# Fitting a minibinder to a DUF5666 protein

The target is a DUF5666 domain-containing protein from Flavobacteriaceae, possibly just one domain of it, and its partner is an 88-residue minibinder. Every structure and binding outcome here comes from computer prediction, with nothing measured.

Target sequence: MKSFSTFAAGIILLFSLACASSSQEEINEYSGTIESVGMTSYQYGTHTLEVGEAFYALKSDTVDLGNFVGKTVTIKATKVPGYPIDGGPIYLNVISIKD

Starting binder: SLKMVAKEALGTLGILWYLVEKAESEDELEMIAEIAYAIMDDIKEEVEEAYKESDGSREDRQLVRTVIIEISGVKYKIRAKREELANQ

Co-folded model of the target and the binder:
Amino acid sequence: MKSFSTFAAGIILLFSLACASSSQEEINEYSGTIESVGMTSYQYGTHTLEVGEAFYALKSDTVDLGNFVGKTVTIKATKVPGYPIDGGPIYLNVISIKD
Amino acid sequence: SLKMVAKEALGTLGILWYLVEKAESEDELEMIAEIAYAIMDDIKEEVEEAYKESDGSREDRQLVRTVIIEISGVKYKIRAKREELANQ
């Protein structure tokens, strides 16, 4: 009788699908001042969001961050997976900016 | 001055990037990495101290951020190279 084995395989498949679905990026809001970054060897953002003495690295495919240099803004962003790298900033993909 | 410290730091970090790229074995990479981490810790400390004694201008703050980001880039390069060599 193999009915138990078939049932267990089905349950495992459902858990796998649920895990994949729960890996969606979370959108959060951040407030600070946008500044540019100097030339770097590795692309770890094009700009920063300055928040007191701390900062985030920023990139965006949808917002021209250069238009906001020196401005204090609120952004909607997702965290870039695999960051921060030891001692480095949290890396944000900016979706939109609220003035 | 912070500008001089940051320029020297960025030059040193570029050399570390090159040495990591040229590593040909896991043993060689780990020797380079140990030295690189020590140098990067020194750079971070020196740059932050120079910043505390600077005017704190936007330009100076941007230099500090660039150095910190470049340090993280070298650390990323070491991790990527380690994985590359482990798969040979």

The binder lays its third helix along the target. At one end, binder Arg58 and Arg65 form salt bridges with Glu35 and Glu50 on the target's strands. In the middle, binder Ile68 and Ile69 meet target Phe55, while binder Thr66 and Glu70 hydrogen-bond to a target loop at Gly38 and Ser41. Farther along, binder Ser72, Lys75 and Tyr76 reach the loop around target Ile85 and Asp86. Trp17, from the binder's first helix, rests against target Ser41 and Tyr42.

This design is the first lead, and every change below falls on its third helix.

## Mutant 1: positions 58 and 65

Should aspartate be put in place of Arg58 and lysine in place of Arg65, recognition of the target is predicted to deteriorate sharply. Both arginines pair with target glutamates in the lead, while the mutant has no reliable docking position. Aspartate may repel target Glu35, and lysine may not reproduce arginine's hydrogen bonds, but the two effects cannot be separated.

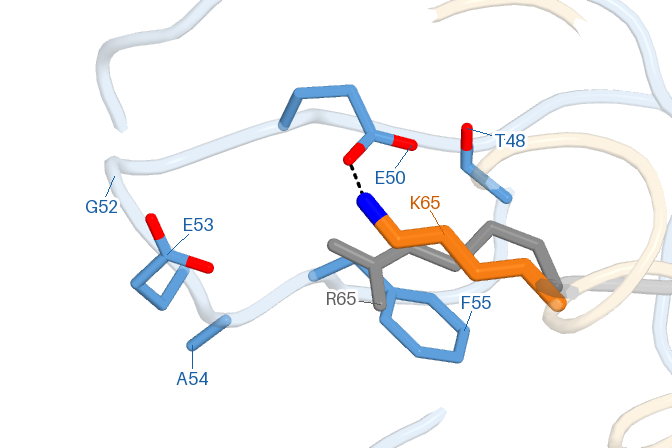
Lysine in place of Arg65 near target Glu50, Glu53 and Phe55, with the old side chain gray, the new one orange and target residues blue. The close-ups each come from a single predicted structure, whose polar contacts are dashed; a bond that most other predictions lack is treated as absent in the text.

## Mutant 2: positions 61 and 62

With asparagine in place of Arg61 and phenylalanine in place of Gln62, the modelled interaction with the target benefits. Arg61 only grazes target Glu35 and Glu50, whereas Asn61 hydrogen-bonds to Glu50. Phe62 gives up a hydrogen bond to the backbone of target Ser36 and lies across Ser36, Val37 and Gly38, a stretch of small residues that plausibly suits a flat ring.

Elsewhere, binder Arg65 picks up target Thr48 and binder Ile69 picks up target Thr40, while binder Trp17 and Ser72 lose target Tyr42 and Gly88, respectively. Either change could drive the gain, and both carry forward into the current lead.

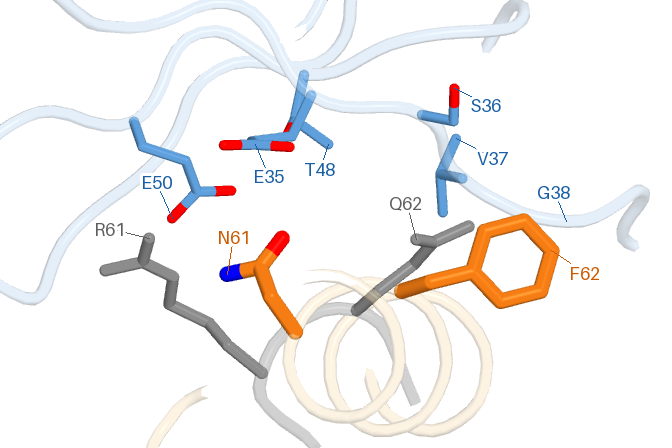
Asparagine in place of Arg61 and phenylalanine in place of Gln62, beside target Ser36, Val37, Gly38 and Glu50.

## Mutant 3: position 68

Serine in place of Ile68 versus the current lead: a large advantage to the lead in predicted binding. Ile68 leans on target Phe55, and the serine mutant cannot be placed with confidence. A small polar side chain is probably poor cover for that aromatic ring.

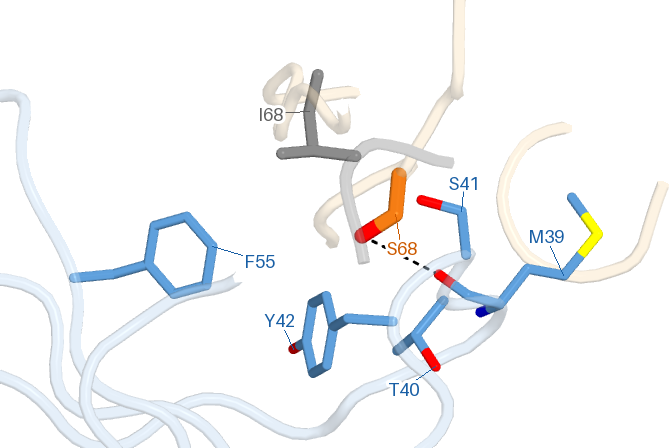
Serine in place of Ile68, with target Phe55 and Met39 through Tyr42.

## Mutant 4: position 58

Asparagine in place of Arg58, when introduced into the current lead, shifts predicted binding unfavorably. Arginine lies against target Glu35 and forms a salt bridge with it, while the shorter, neutral asparagine hardly reaches it. Losing the charge pair likely explains the drop, which comes even though binder Trp17 regains target Tyr42.

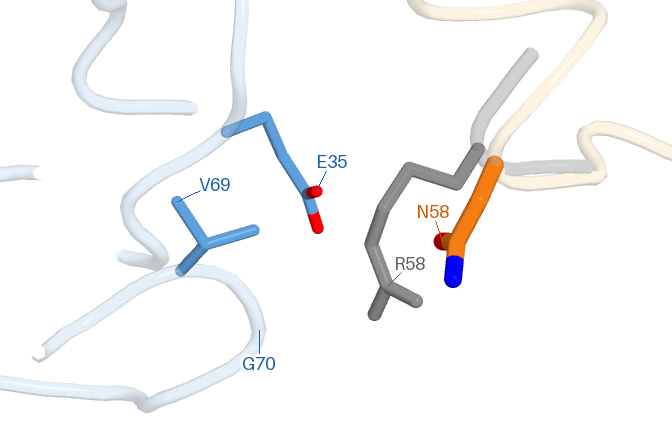
Asparagine in place of Arg58, with target Glu35, Val69 and Gly70.

## Mutant 5: positions 62 and 79

Should leucine go in place of Phe62 and threonine in place of Arg79, recognition is expected to deteriorate badly. These changes remove the ring over target Ser36 through Gly38 and a salt bridge to target Asp86. No dependable complex emerges, so it is unclear which loss matters more.

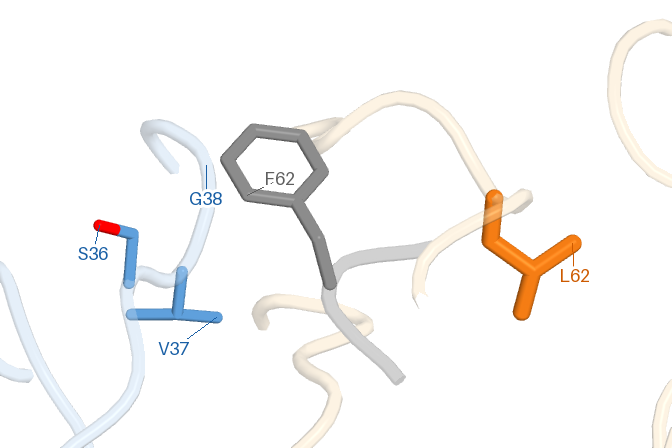
Leucine in place of Phe62, overlaid on the earlier pose beside target Ser36, Val37 and Gly38.

## Mutant 6: position 70

The computed interaction between the target and the mutant with asparagine in place of Glu70 suffers greatly. Glu70 nestles against target Thr40 and Ser41, hydrogen-bonding to both the backbone and side chain of the serine. The mutant's placement is uncertain, but asparagine may lack the reach or charge to hold that loop.

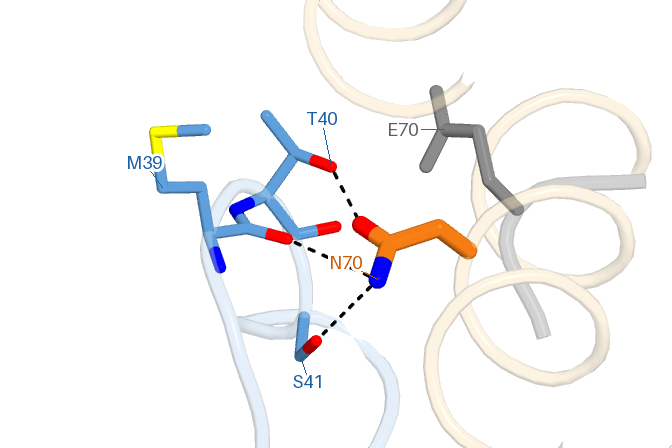
Asparagine in place of Glu70, near target Met39, Thr40 and Ser41.

## Mutant 7: positions 58 and 65

Tyrosine in place of Arg58 and isoleucine in place of Arg65, versus the current lead: predicted binding strongly favors the lead. Neither newcomer can form the salt bridges to target Glu35 and Glu50, and isoleucine's side chain cannot hydrogen-bond to the backbone of target Glu53. Those losses may together explain why no convincing bound arrangement appears.

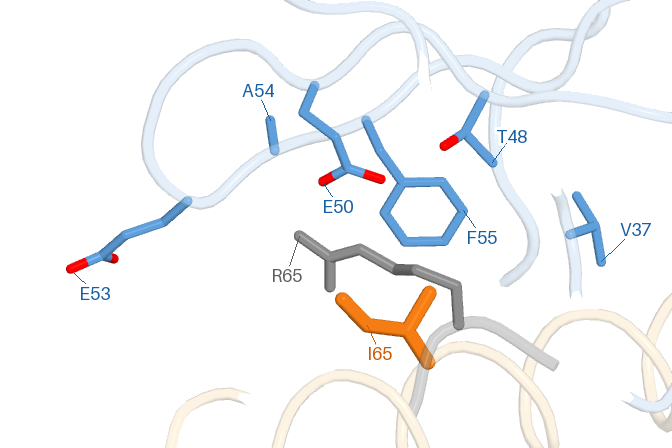
Isoleucine in place of Arg65, near target Thr48, Glu50, Glu53 and Phe55.

## Mutant 8: positions 70 and 76

Serine in place of Glu70 and threonine in place of Tyr76, when added to the current lead, shift modelled binding far downward. In the lead, Glu70 holds target Ser41, and Tyr76 touches target Tyr42 and Ile85. The mutant has no trustworthy fit. Serine may be too short to stand in for glutamate, in keeping with mutant 6, though threonine could also contribute.

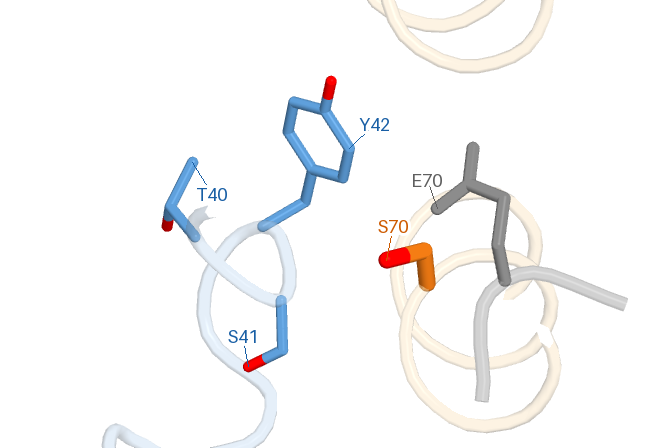
Serine in place of Glu70, near target Thr40, Ser41 and Tyr42.

## Mutant 9: position 72

Should arginine be put in place of Ser72, predicted recognition deteriorates steeply. Serine sits close against target Ile85, where a long, charged side chain may find no room. Crowding is only an inference, since the mutant does not dock reliably.

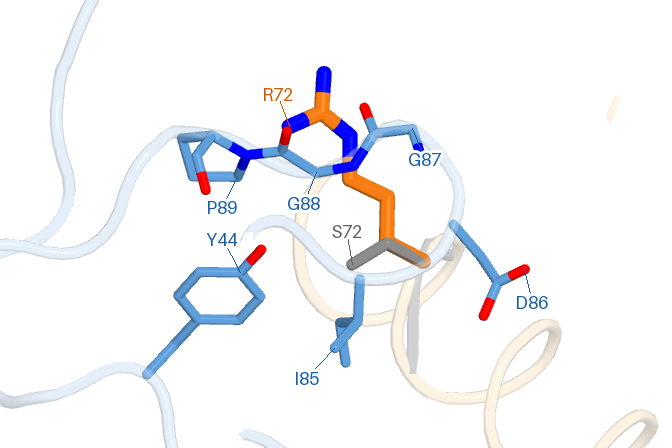
Arginine in place of Ser72, overlaid on the earlier pose near target Tyr44 and Ile85 through Pro89.

## Mutant 10: position 73

With leucine in place of Gly73, the predicted interaction suffers heavily. Glycine just brushes target Tyr42. Leucine makes contact with target Tyr44, while binder Arg65 loses target Thr48. These modest differences do not explain so large a drop, though added bulk might disturb how the helix sits.

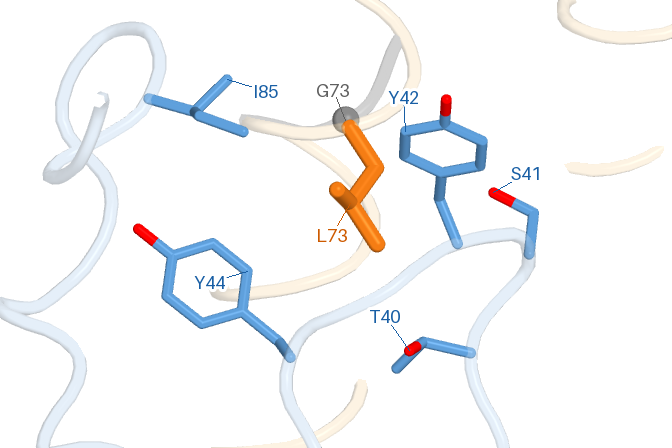
Leucine in place of Gly73, near target Tyr42, Tyr44 and Ile85.

## Mutant 11: positions 69 and 72

Glutamine in place of Ile69 and tyrosine in place of Ser72, versus the current lead: the lead is far ahead in computed binding. Ile69 occupies a largely hydrophobic patch formed by target Thr40, Tyr44, Phe55 and Pro89. Glutamine brings polarity there, and tyrosine adds bulk beside target Ile85. Either could account for the mutant's unresolved placement.

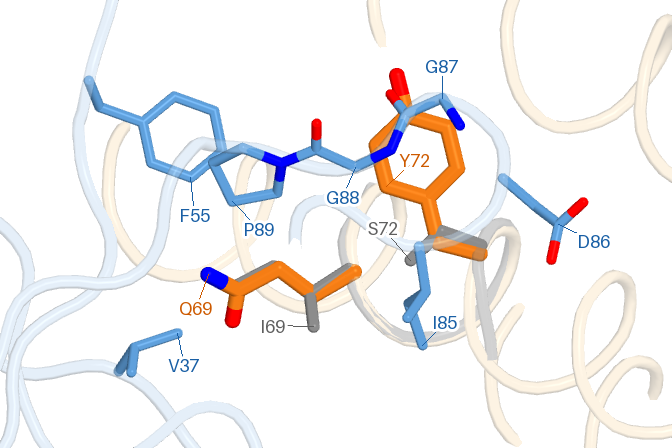
Glutamine in place of Ile69 and tyrosine in place of Ser72, overlaid on the earlier pose near target Phe55, Ile85 and Pro89.

## Mutant 12: position 76

Valine in place of Tyr76, when set into the current lead, shifts predicted binding favorably. Valine keeps tyrosine's contacts with target Tyr42 and Ile85 and adds Tyr44. Binder Trp17 recovers target Tyr42, and binder Arg79 now meets target Ile85 and hydrogen-bonds to the backbone of target Gly82. A compact hydrophobic side chain seems to let these loops fit more snugly. This mutant becomes the current lead.

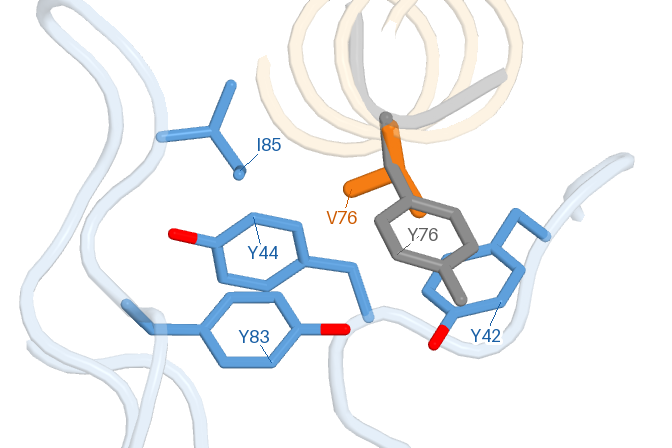
Valine in place of Tyr76, with the two binders superimposed beside target Tyr42, Tyr44 and Ile85.

## Mutant 13: positions 61 and 62

Should arginine return in place of Asn61 and glutamine in place of Phe62, recognition is predicted to deteriorate greatly. Arg61 only skims target Glu50, losing asparagine's hydrogen bond. Gln62 touches target Glu35 and hydrogen-bonds to target Ser36 and Thr48, but the ring's broad coverage is gone. Binder Ile69 gains target Ala57, yet binder Trp17 and Val76 both lose target Tyr42, and binder Arg65 loses target Thr48. The pair therefore appears to influence how even distant parts of the interface sit.

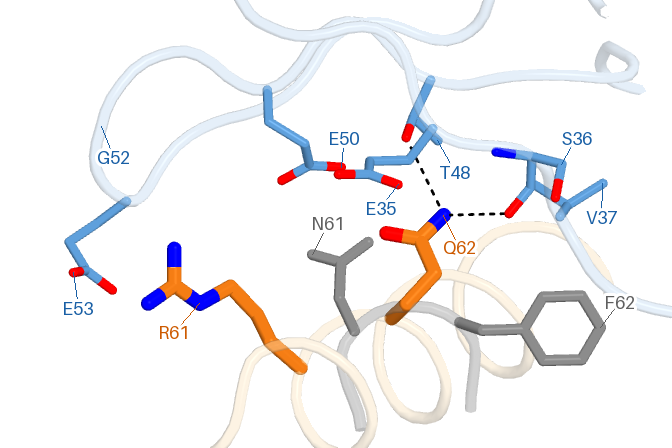
Arginine in place of Asn61 and glutamine in place of Phe62, near target Glu35, Ser36, Thr48 and Glu50.

## Mutant 14: position 70

The modelled interaction between the target and the mutant with arginine in place of Glu70 suffers severely. Glutamate accepts hydrogen bonds from target Ser41, a role that arginine's positive, hydrogen-donating side chain cannot fill. That mismatch may be why no credible complex is found.

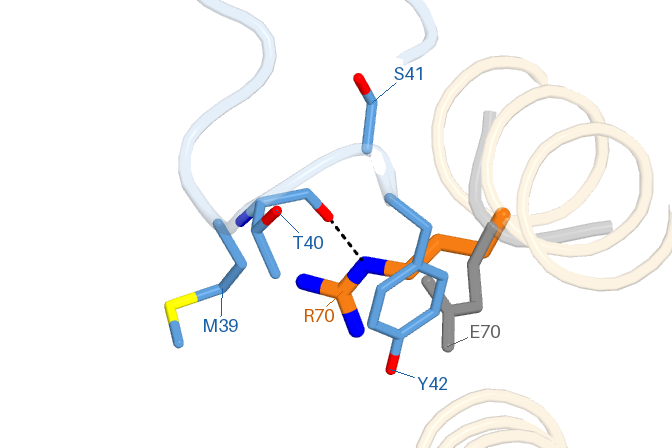
Arginine in place of Glu70, near target Thr40, Ser41 and Tyr42.

## Mutant 15: positions 65 and 79

Histidine in place of Arg65 and alanine in place of Arg79, versus the current lead: a wide margin for the lead in predicted binding. Arg65 spans target Thr48, Glu50, Glu53 and Phe55, while Arg79 engages target Gly82 and Ile85. Histidine is shorter and mostly neutral, and alanine's side chain cannot hydrogen-bond. Both sites may be weakened, but the mutant's position is too uncertain to tell.

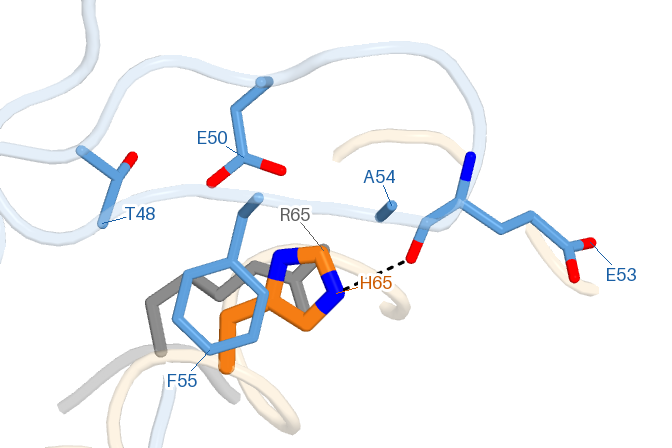
Histidine in place of Arg65, near target Thr48, Glu50, Glu53 and Phe55.

## Mutant 16: positions 58 and 69

Glutamate in place of Arg58 and alanine in place of Ile69, when brought into the current lead, shift expected binding very unfavorably. Glutamate would face the like charge of target Glu35, and alanine would leave target Val37, Thr40, Tyr44 and Phe55 less covered. Both are plausible causes, and the mutant yields no reliable structure to inspect.

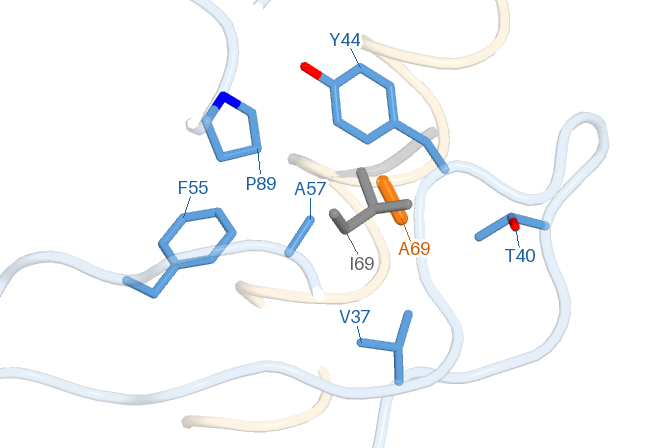
Alanine in place of Ile69, overlaid on the earlier pose near target Val37, Thr40, Tyr44 and Phe55.

## The final design and what the target wants

Mutant 12 is the best design overall, with far better predicted binding than the start and a confidently modelled interface. It carries asparagine in place of Arg61, phenylalanine in place of Gln62 and valine in place of Tyr76.

Final binder: SLKMVAKEALGTLGILWYLVEKAESEDELEMIAEIAYAIMDDIKEEVEEAYKESDGSREDNFLVRTVIIEISGVKVKIRAKREELANQ

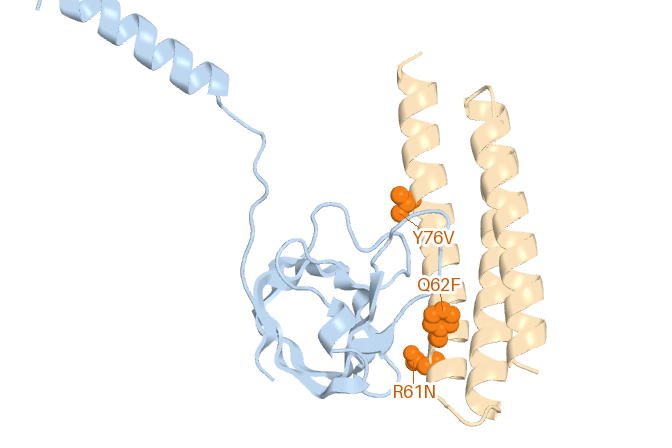
The final complex, with the target pale blue, the binder pale orange and the side chains that differ from the start as orange spheres.

Facing target Glu35 and Glu50, the predictions favor arginines at binder positions 58 and 65, although only position 58 is tested alone. Asn61 and Phe62 are favored as a pair, supplying a hydrogen bond to target Glu50 and a ring over target Ser36 through Gly38.

In the middle of the helix, they favor hydrophobic side chains against target Phe55, at Ile68 and probably Ile69, plus Glu70 to accept hydrogen bonds from target Ser41. Toward target Tyr42, Tyr44 and Ile85, they favor compact binder residues: Ser72, Gly73 and the hydrophobic Val76. Binder Arg79 also looks worth keeping, though that evidence comes only from paired changes.

The changes to avoid, by these predictions, are removing positive charge opposite the target's glutamates, making the central isoleucines small or polar, replacing Glu70, and adding bulk at binder positions 72 or 73.